Scientist: The target is a Nitrosomonas toxin: MSSPNSYELIITNPARDDLEAIAVYSFIKWGEELTTKYTEELYETITNIANNPETGKSRYGVPRVIKGCKSGRHVVFYRIAGQTIFIIRVLHETMDHGRHF

The starting binder is a nanobody: EVQLVESGGGLVQPGGSLRLSCAASGVTLSLYTVGWFRQAPGKGREFVATHSERRSGDRTNYADSVKGRFTISRDNAGNSVYLQMNSLRAEDTAVYYCLFLRVEGADGPGIYLYWGQGTQVTVSS

Where do they meet?

Colleague: Mostly along target helices, from N13 to Y43. The binder's CDR2 lies near N13 and D17, while CDR3 and framework residues surround F27. Numbering is sequential along each chain, not an antibody scheme. All structures and effects here are predictions, with no binding measurements behind them.

Scientist: The first round swaps binder I111 for aspartate, I111D. What happens?

Colleague: I111 rests against target T35, T36 and T39. The swap is predicted to impair binding severely. No reliable pose emerges, perhaps because a charge is costly to bury there.

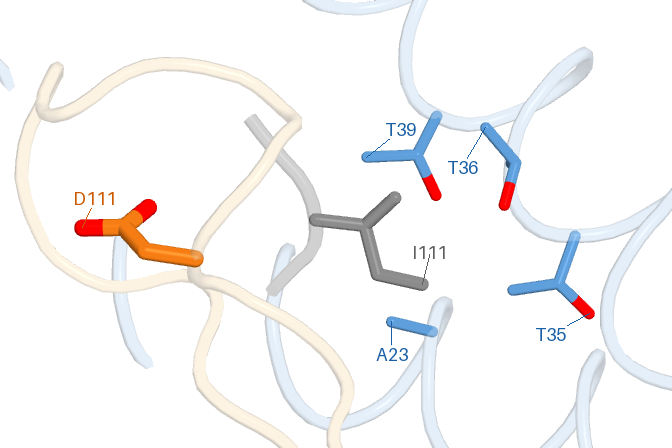
I111D overlaid on the earlier pose near T35, T36 and T39, with the old side chain gray, the new orange and target residues blue. Each close-up shows one of several predicted models, with close polar atoms joined by dashes; the text follows the consensus of the predictions, so the two can differ.

Scientist: What about S56Y with V103Y?

Colleague: S56 grazes target D17; V103 contacts L19 and E20, and its backbone hydrogen-bonds to Y43. The pair is predicted to be deleterious. Y56 brushes N13, Y103 meets L19 and T39, and binder E104 loses its salt bridge to R16. The rings may be too bulky.

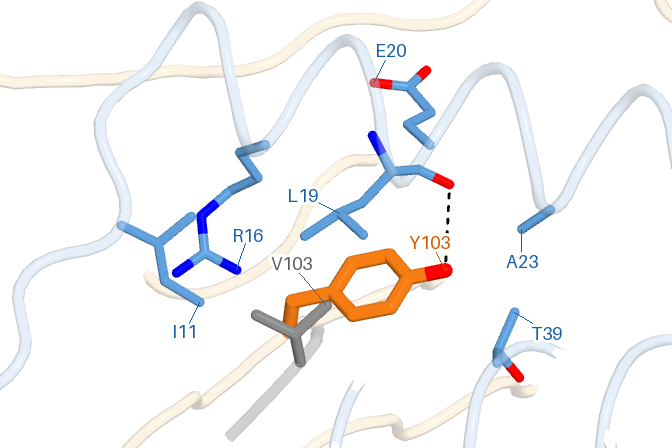
V103Y with target R16, L19, E20 and T39.

Scientist: And R54N with G110T?

Colleague: R54 lies against target D17 and A21, while G110 skims Y43. These swaps are predicted to destabilize the complex. N54 reaches only D17, T110 makes no lasting contact, and the links to Y43 from V103 and to R16 from E104 disappear. Either swap could be responsible.

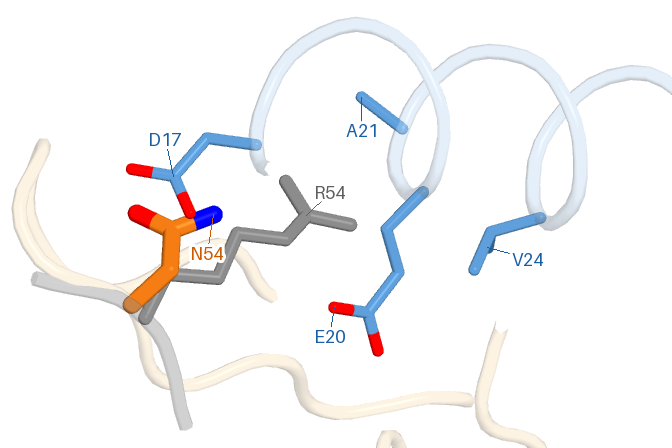
R54N with target D17, E20 and A21.

Scientist: R54Y with L101N?

Colleague: R54 again leaves target D17 and A21, and L101 leaves F27. The combination is predicted to be neutral. The binder shifts, with Y54 meeting N13 and R16 and hydrogen-bonding to D17, and N101 bonding to E20's backbone. Gains apparently offset losses.

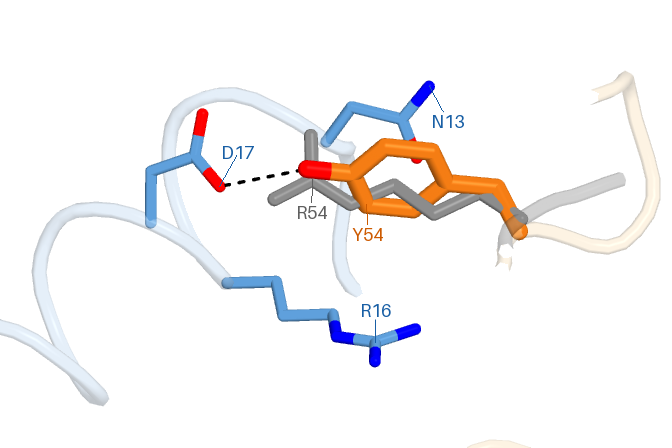
R54Y with target N13, R16 and D17, the old binder overlaid on the new pose.

Scientist: How do L31I and E104Y fare?

Colleague: L31 just reaches target E20, and E104 forms the R16 salt bridge. Predicted binding is essentially unchanged. I31 has no consistent partner, while Y104 settles against L19 and T39, possibly compensating for the lost charge pair.

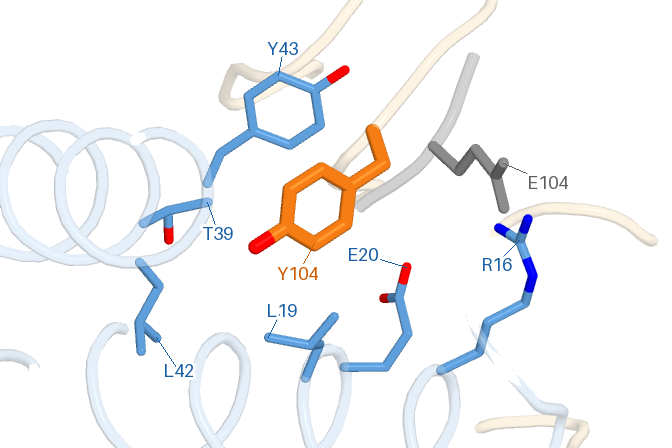
E104Y with target R16, L19 and T39.

Scientist: And E104F alone?

Colleague: This removes the same bridge to target R16 and is also predicted to be neutral. F104 contacts I11, R16 and L19, so nonpolar contact seems an adequate substitute. The parent sequence is still the starting one.

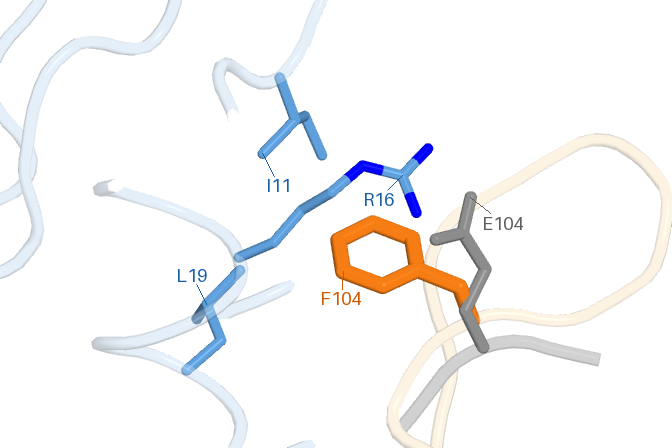
E104F with target I11, R16 and L19.

Scientist: What does Y32N do?

Colleague: Y32, in CDR1, has no regular target partner. The swap is predicted to improve binding and enters the parent sequence. N32 only grazes E20, but binder T33's backbone gains a hydrogen bond to E20, and S56 gains one to D17, although the E104 bridge goes. Removing the ring may let neighboring residues settle better.

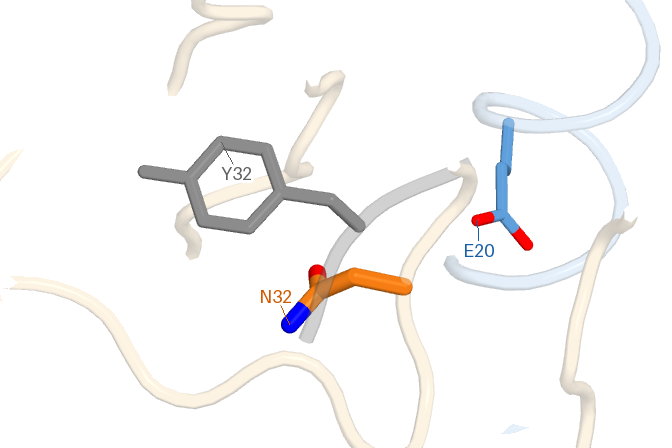
Y32N with target E20.

Scientist: Next, R54T with S56Y?

Colleague: In the new parent, R54 contacts target D17 and A21 and salt-bridges E20; S56 bonds to D17 through backbone and side chain. The pair is predicted to be strongly deleterious. T54 keeps only D17 and Y56 moves to P14, so the lost polar bonds are a likely cause.

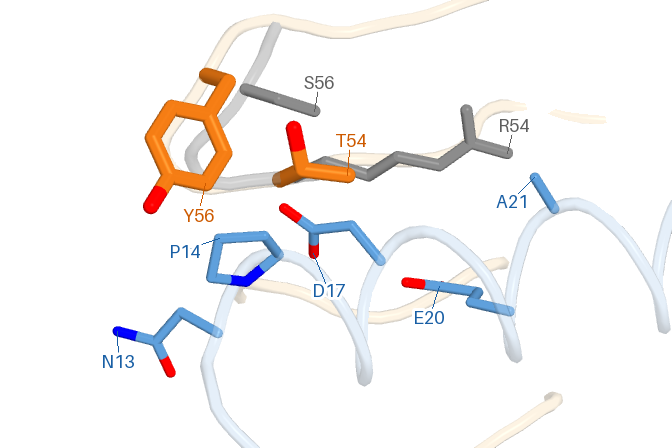
R54T and S56Y with target P14, D17, E20 and A21.

Scientist: L99F with P109S?

Colleague: L99 sits against target F27, and P109 against Y43. Together the swaps are predicted to impair binding. F99 retains F27, but S109 hardly reaches Y43. Losing proline's contact and rigidity may matter, though neither swap is isolated.

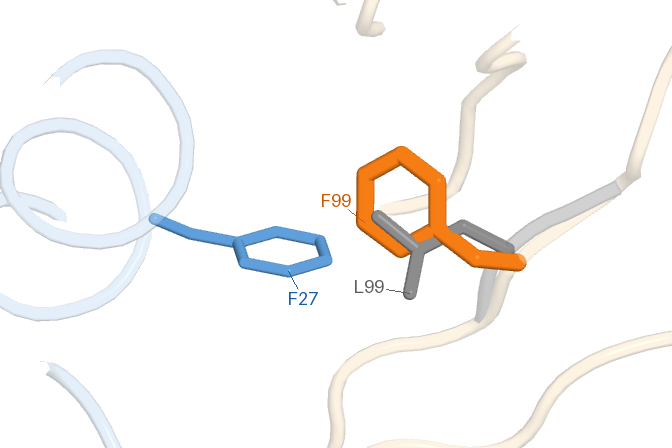
L99F with target F27.

Scientist: What about E53I with V103I?

Colleague: E53 brushes target E20, and V103 contacts R16 and E20. The complex is predicted to be greatly destabilized. I53 finds no stable partner, I103 meets L19 and E20, and binder S56 loses a bond to D17. These modest changes don't fully explain so large an effect.

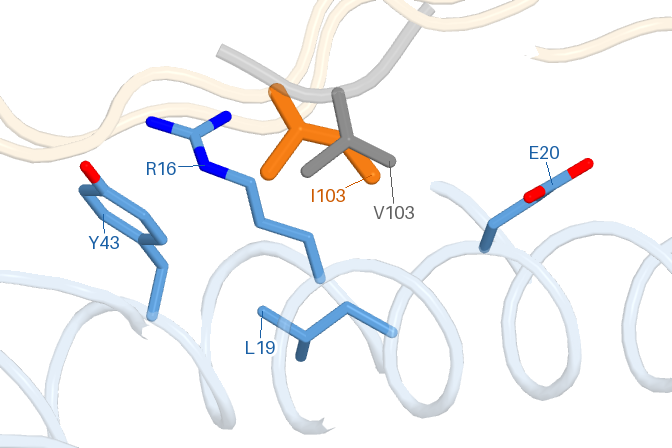
V103I with target R16, L19 and E20.

Scientist: And R55K?

Colleague: R55 leans on target N13. Lysine is predicted to be deleterious. It scarcely reaches N13, which suggests that keeping the positive charge is not enough.

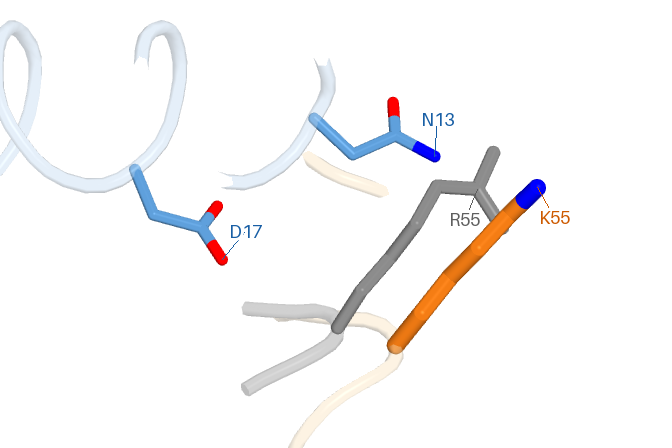
R55K with target N13 and D17.

Scientist: R54Y with R55S?

Colleague: These arginines cover target D17, E20 and A21, and N13, respectively. Replacing both is predicted to stabilize the complex, and the pair is carried forward. Y54 lies across D17, E20 and A21. S55 keeps N13 and adds backbone and side-chain hydrogen bonds to D17. A broad ring beside a small hydroxyl seems to suit this helix, though the credit can't be divided.

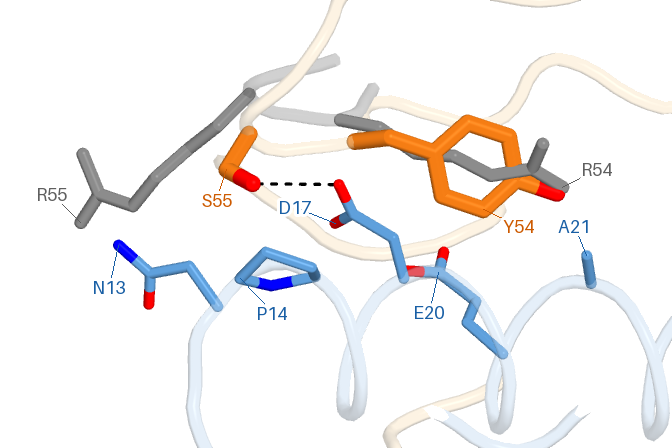
R54Y and R55S with target N13, D17, E20 and A21.

Scientist: What happens with L99R?

Colleague: L99 supplies nonpolar contact to target F27. Arginine is predicted to impair binding sharply. It still touches F27 and even salt-bridges E32, but that probably fails to repay placing a charge in a hydrophobic cluster.

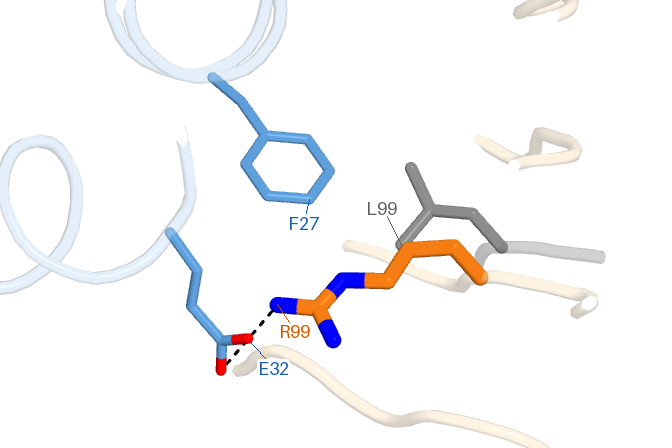
L99R with target F27 and E32.

Scientist: And Y54K?

Colleague: Y54 spans target D17, E20 and A21. The swap is predicted to be highly deleterious. K54 touches only D17, while binder S56 loses its D17 bonds and S55 loses N13. The ring may brace the whole loop, which lysine apparently cannot do despite the nearby acids.

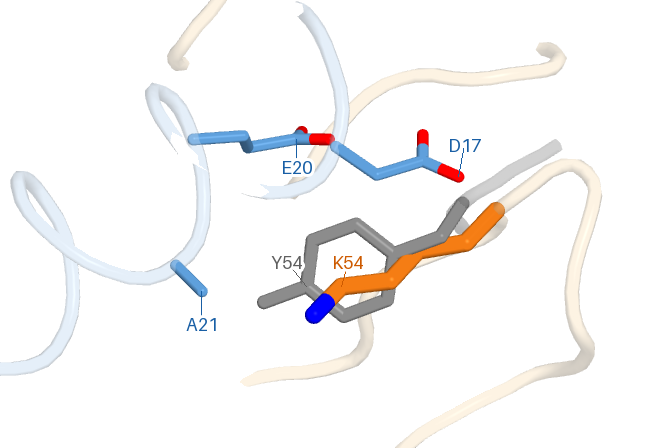
Y54K with target D17, E20 and A21.

Scientist: T33L with P109L?

Colleague: T33 bonds twice to target E20 and contacts V24; P109 rests on Y43. This round is predicted to destabilize the complex severely. The binder has no dependable placement, so the cause is uncertain, but leucines supply neither threonine's hydroxyl nor proline's stiffness.

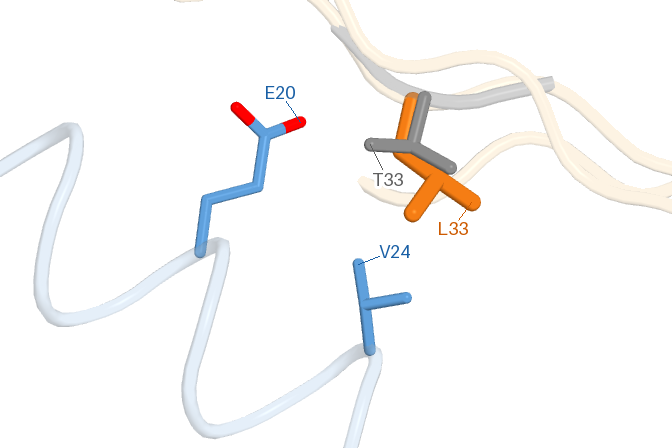
T33L with target E20 and V24.

Scientist: Y54L with L99K?

Colleague: Y54 covers target D17, E20 and A21, and L99 adjoins F27. A large impairment of binding is predicted. Again no credible pose appears. Losing the ring and putting a charge near F27 could each contribute, as the single swaps suggest.

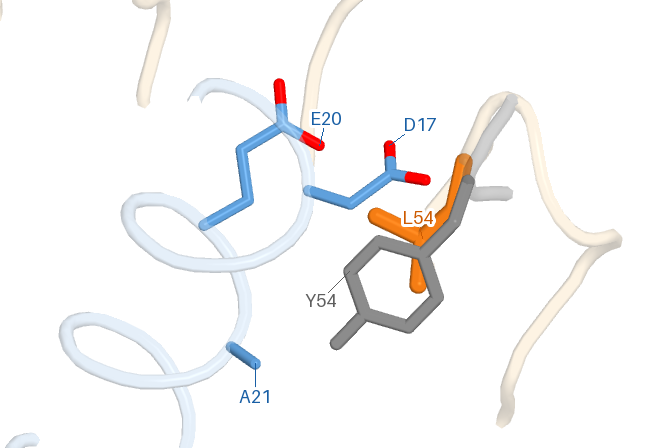
Y54L with target D17, E20 and A21.

Scientist: How about L31G with I111T?

Colleague: L31's backbone now bonds to target R16, and I111 contacts A23, T39 and Y43. The pair is predicted to be beneficial and joins the parent sequence. G31 keeps the backbone bond, T111 hydrogen-bonds to T39, and binder L101 and P109 gain V24 and I11, respectively. Unlike aspartate, threonine offers polarity without charge, which may suit this spot, although glycine could contribute too.

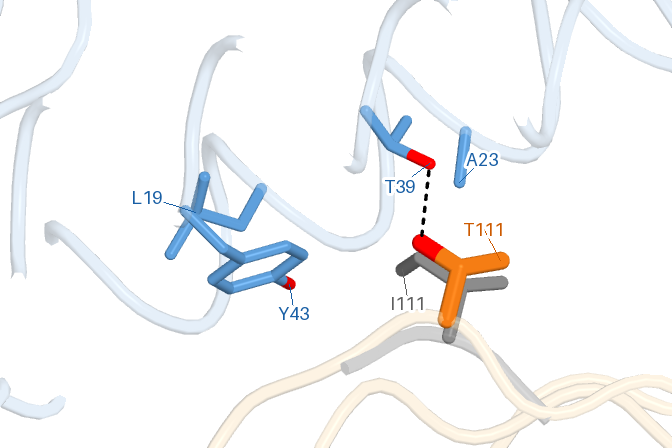
I111T with target A23, T39 and Y43.

Scientist: L101T with P109S?

Colleague: L101 contacts target A23 and V24, and P109 contacts I11 and Y43. These swaps are predicted to impair binding heavily. The binder moves, T101 meets E20, S109 only skims Y43, and CDR1 loses its bonds to R16. Shedding two nonpolar contacts at once plausibly unseats it.

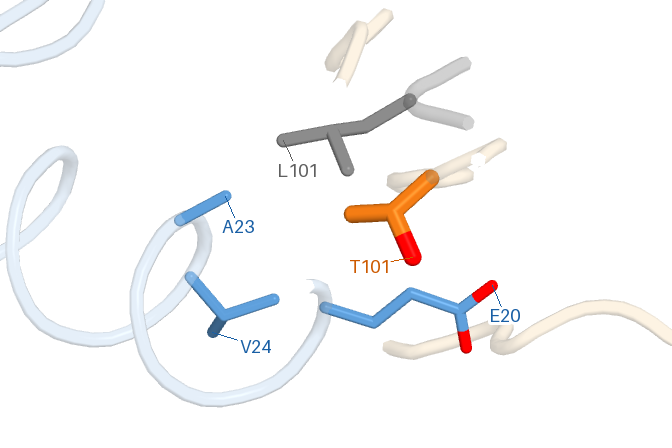
L101T with target E20, A23 and V24.

Scientist: And Y54W with S56L?

Colleague: Y54 lies over target D17, E20 and A21, and S56 bonds twice to D17. The pair is predicted to be deleterious. W54 keeps those partners and adds a hydrogen bond to E20, but L56 retains only its backbone bond, and binder S55 loses N13. The missing hydroxyl or the added bulk may be the cost.

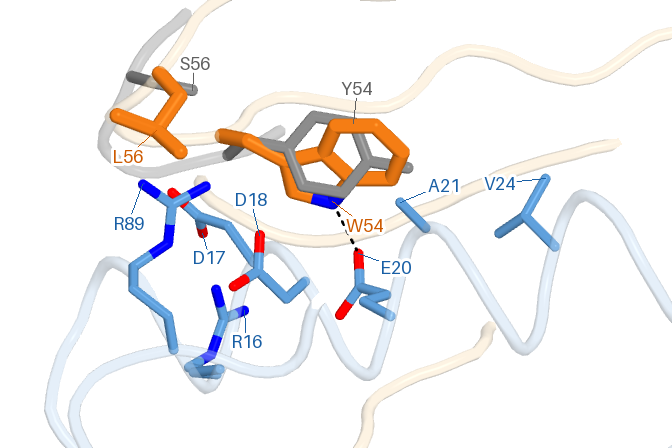
Y54W and S56L with target D17, E20 and A21.

Scientist: Which design comes out best overall?

Colleague: The one carrying L31G, Y32N, R54Y, R55S and I111T. It is predicted to improve binding greatly over the start, with a confidently modelled interface: EVQLVESGGGLVQPGGSLRLSCAASGVTLSGNTVGWFRQAPGKGREFVATHSEYSSGDRTNYADSVKGRFTISRDNAGNSVYLQMNSLRAEDTAVYYCLFLRVEGADGPGTYLYWGQGTQVTVSS

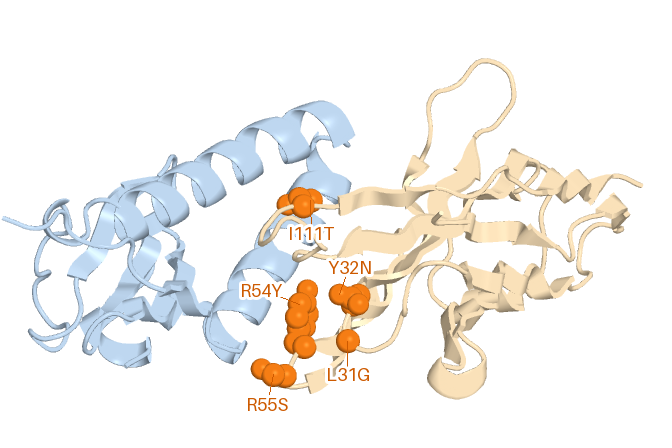
The final complex, target pale blue and binder pale orange, with changed side chains as orange spheres.

Scientist: So what does this target want from a binder?

Colleague: The predictions favor small, neutral hydrogen-bonding residues along its charged helix face: binder S55 and S56 at D17, T33 at E20, and N32 at R16. Tyrosine at 54 covers D17, E20 and A21, and threonine at 111 pairs with T39.

They also favor nonpolar cover elsewhere: binder F37, L99, L113 and W115 around F27, F47 at I28, L101 at A23 and V24, and P109 at I11 and Y43. Position 104 accepts glutamate or an aromatic ring, at least in the starting design.

They disfavor positive charge at 99, aspartate at 111, and lysine at 54 or 55. Enlarging 56 or 103 and replacing P109 also look unfavorable, though those swaps appear only in combination with others.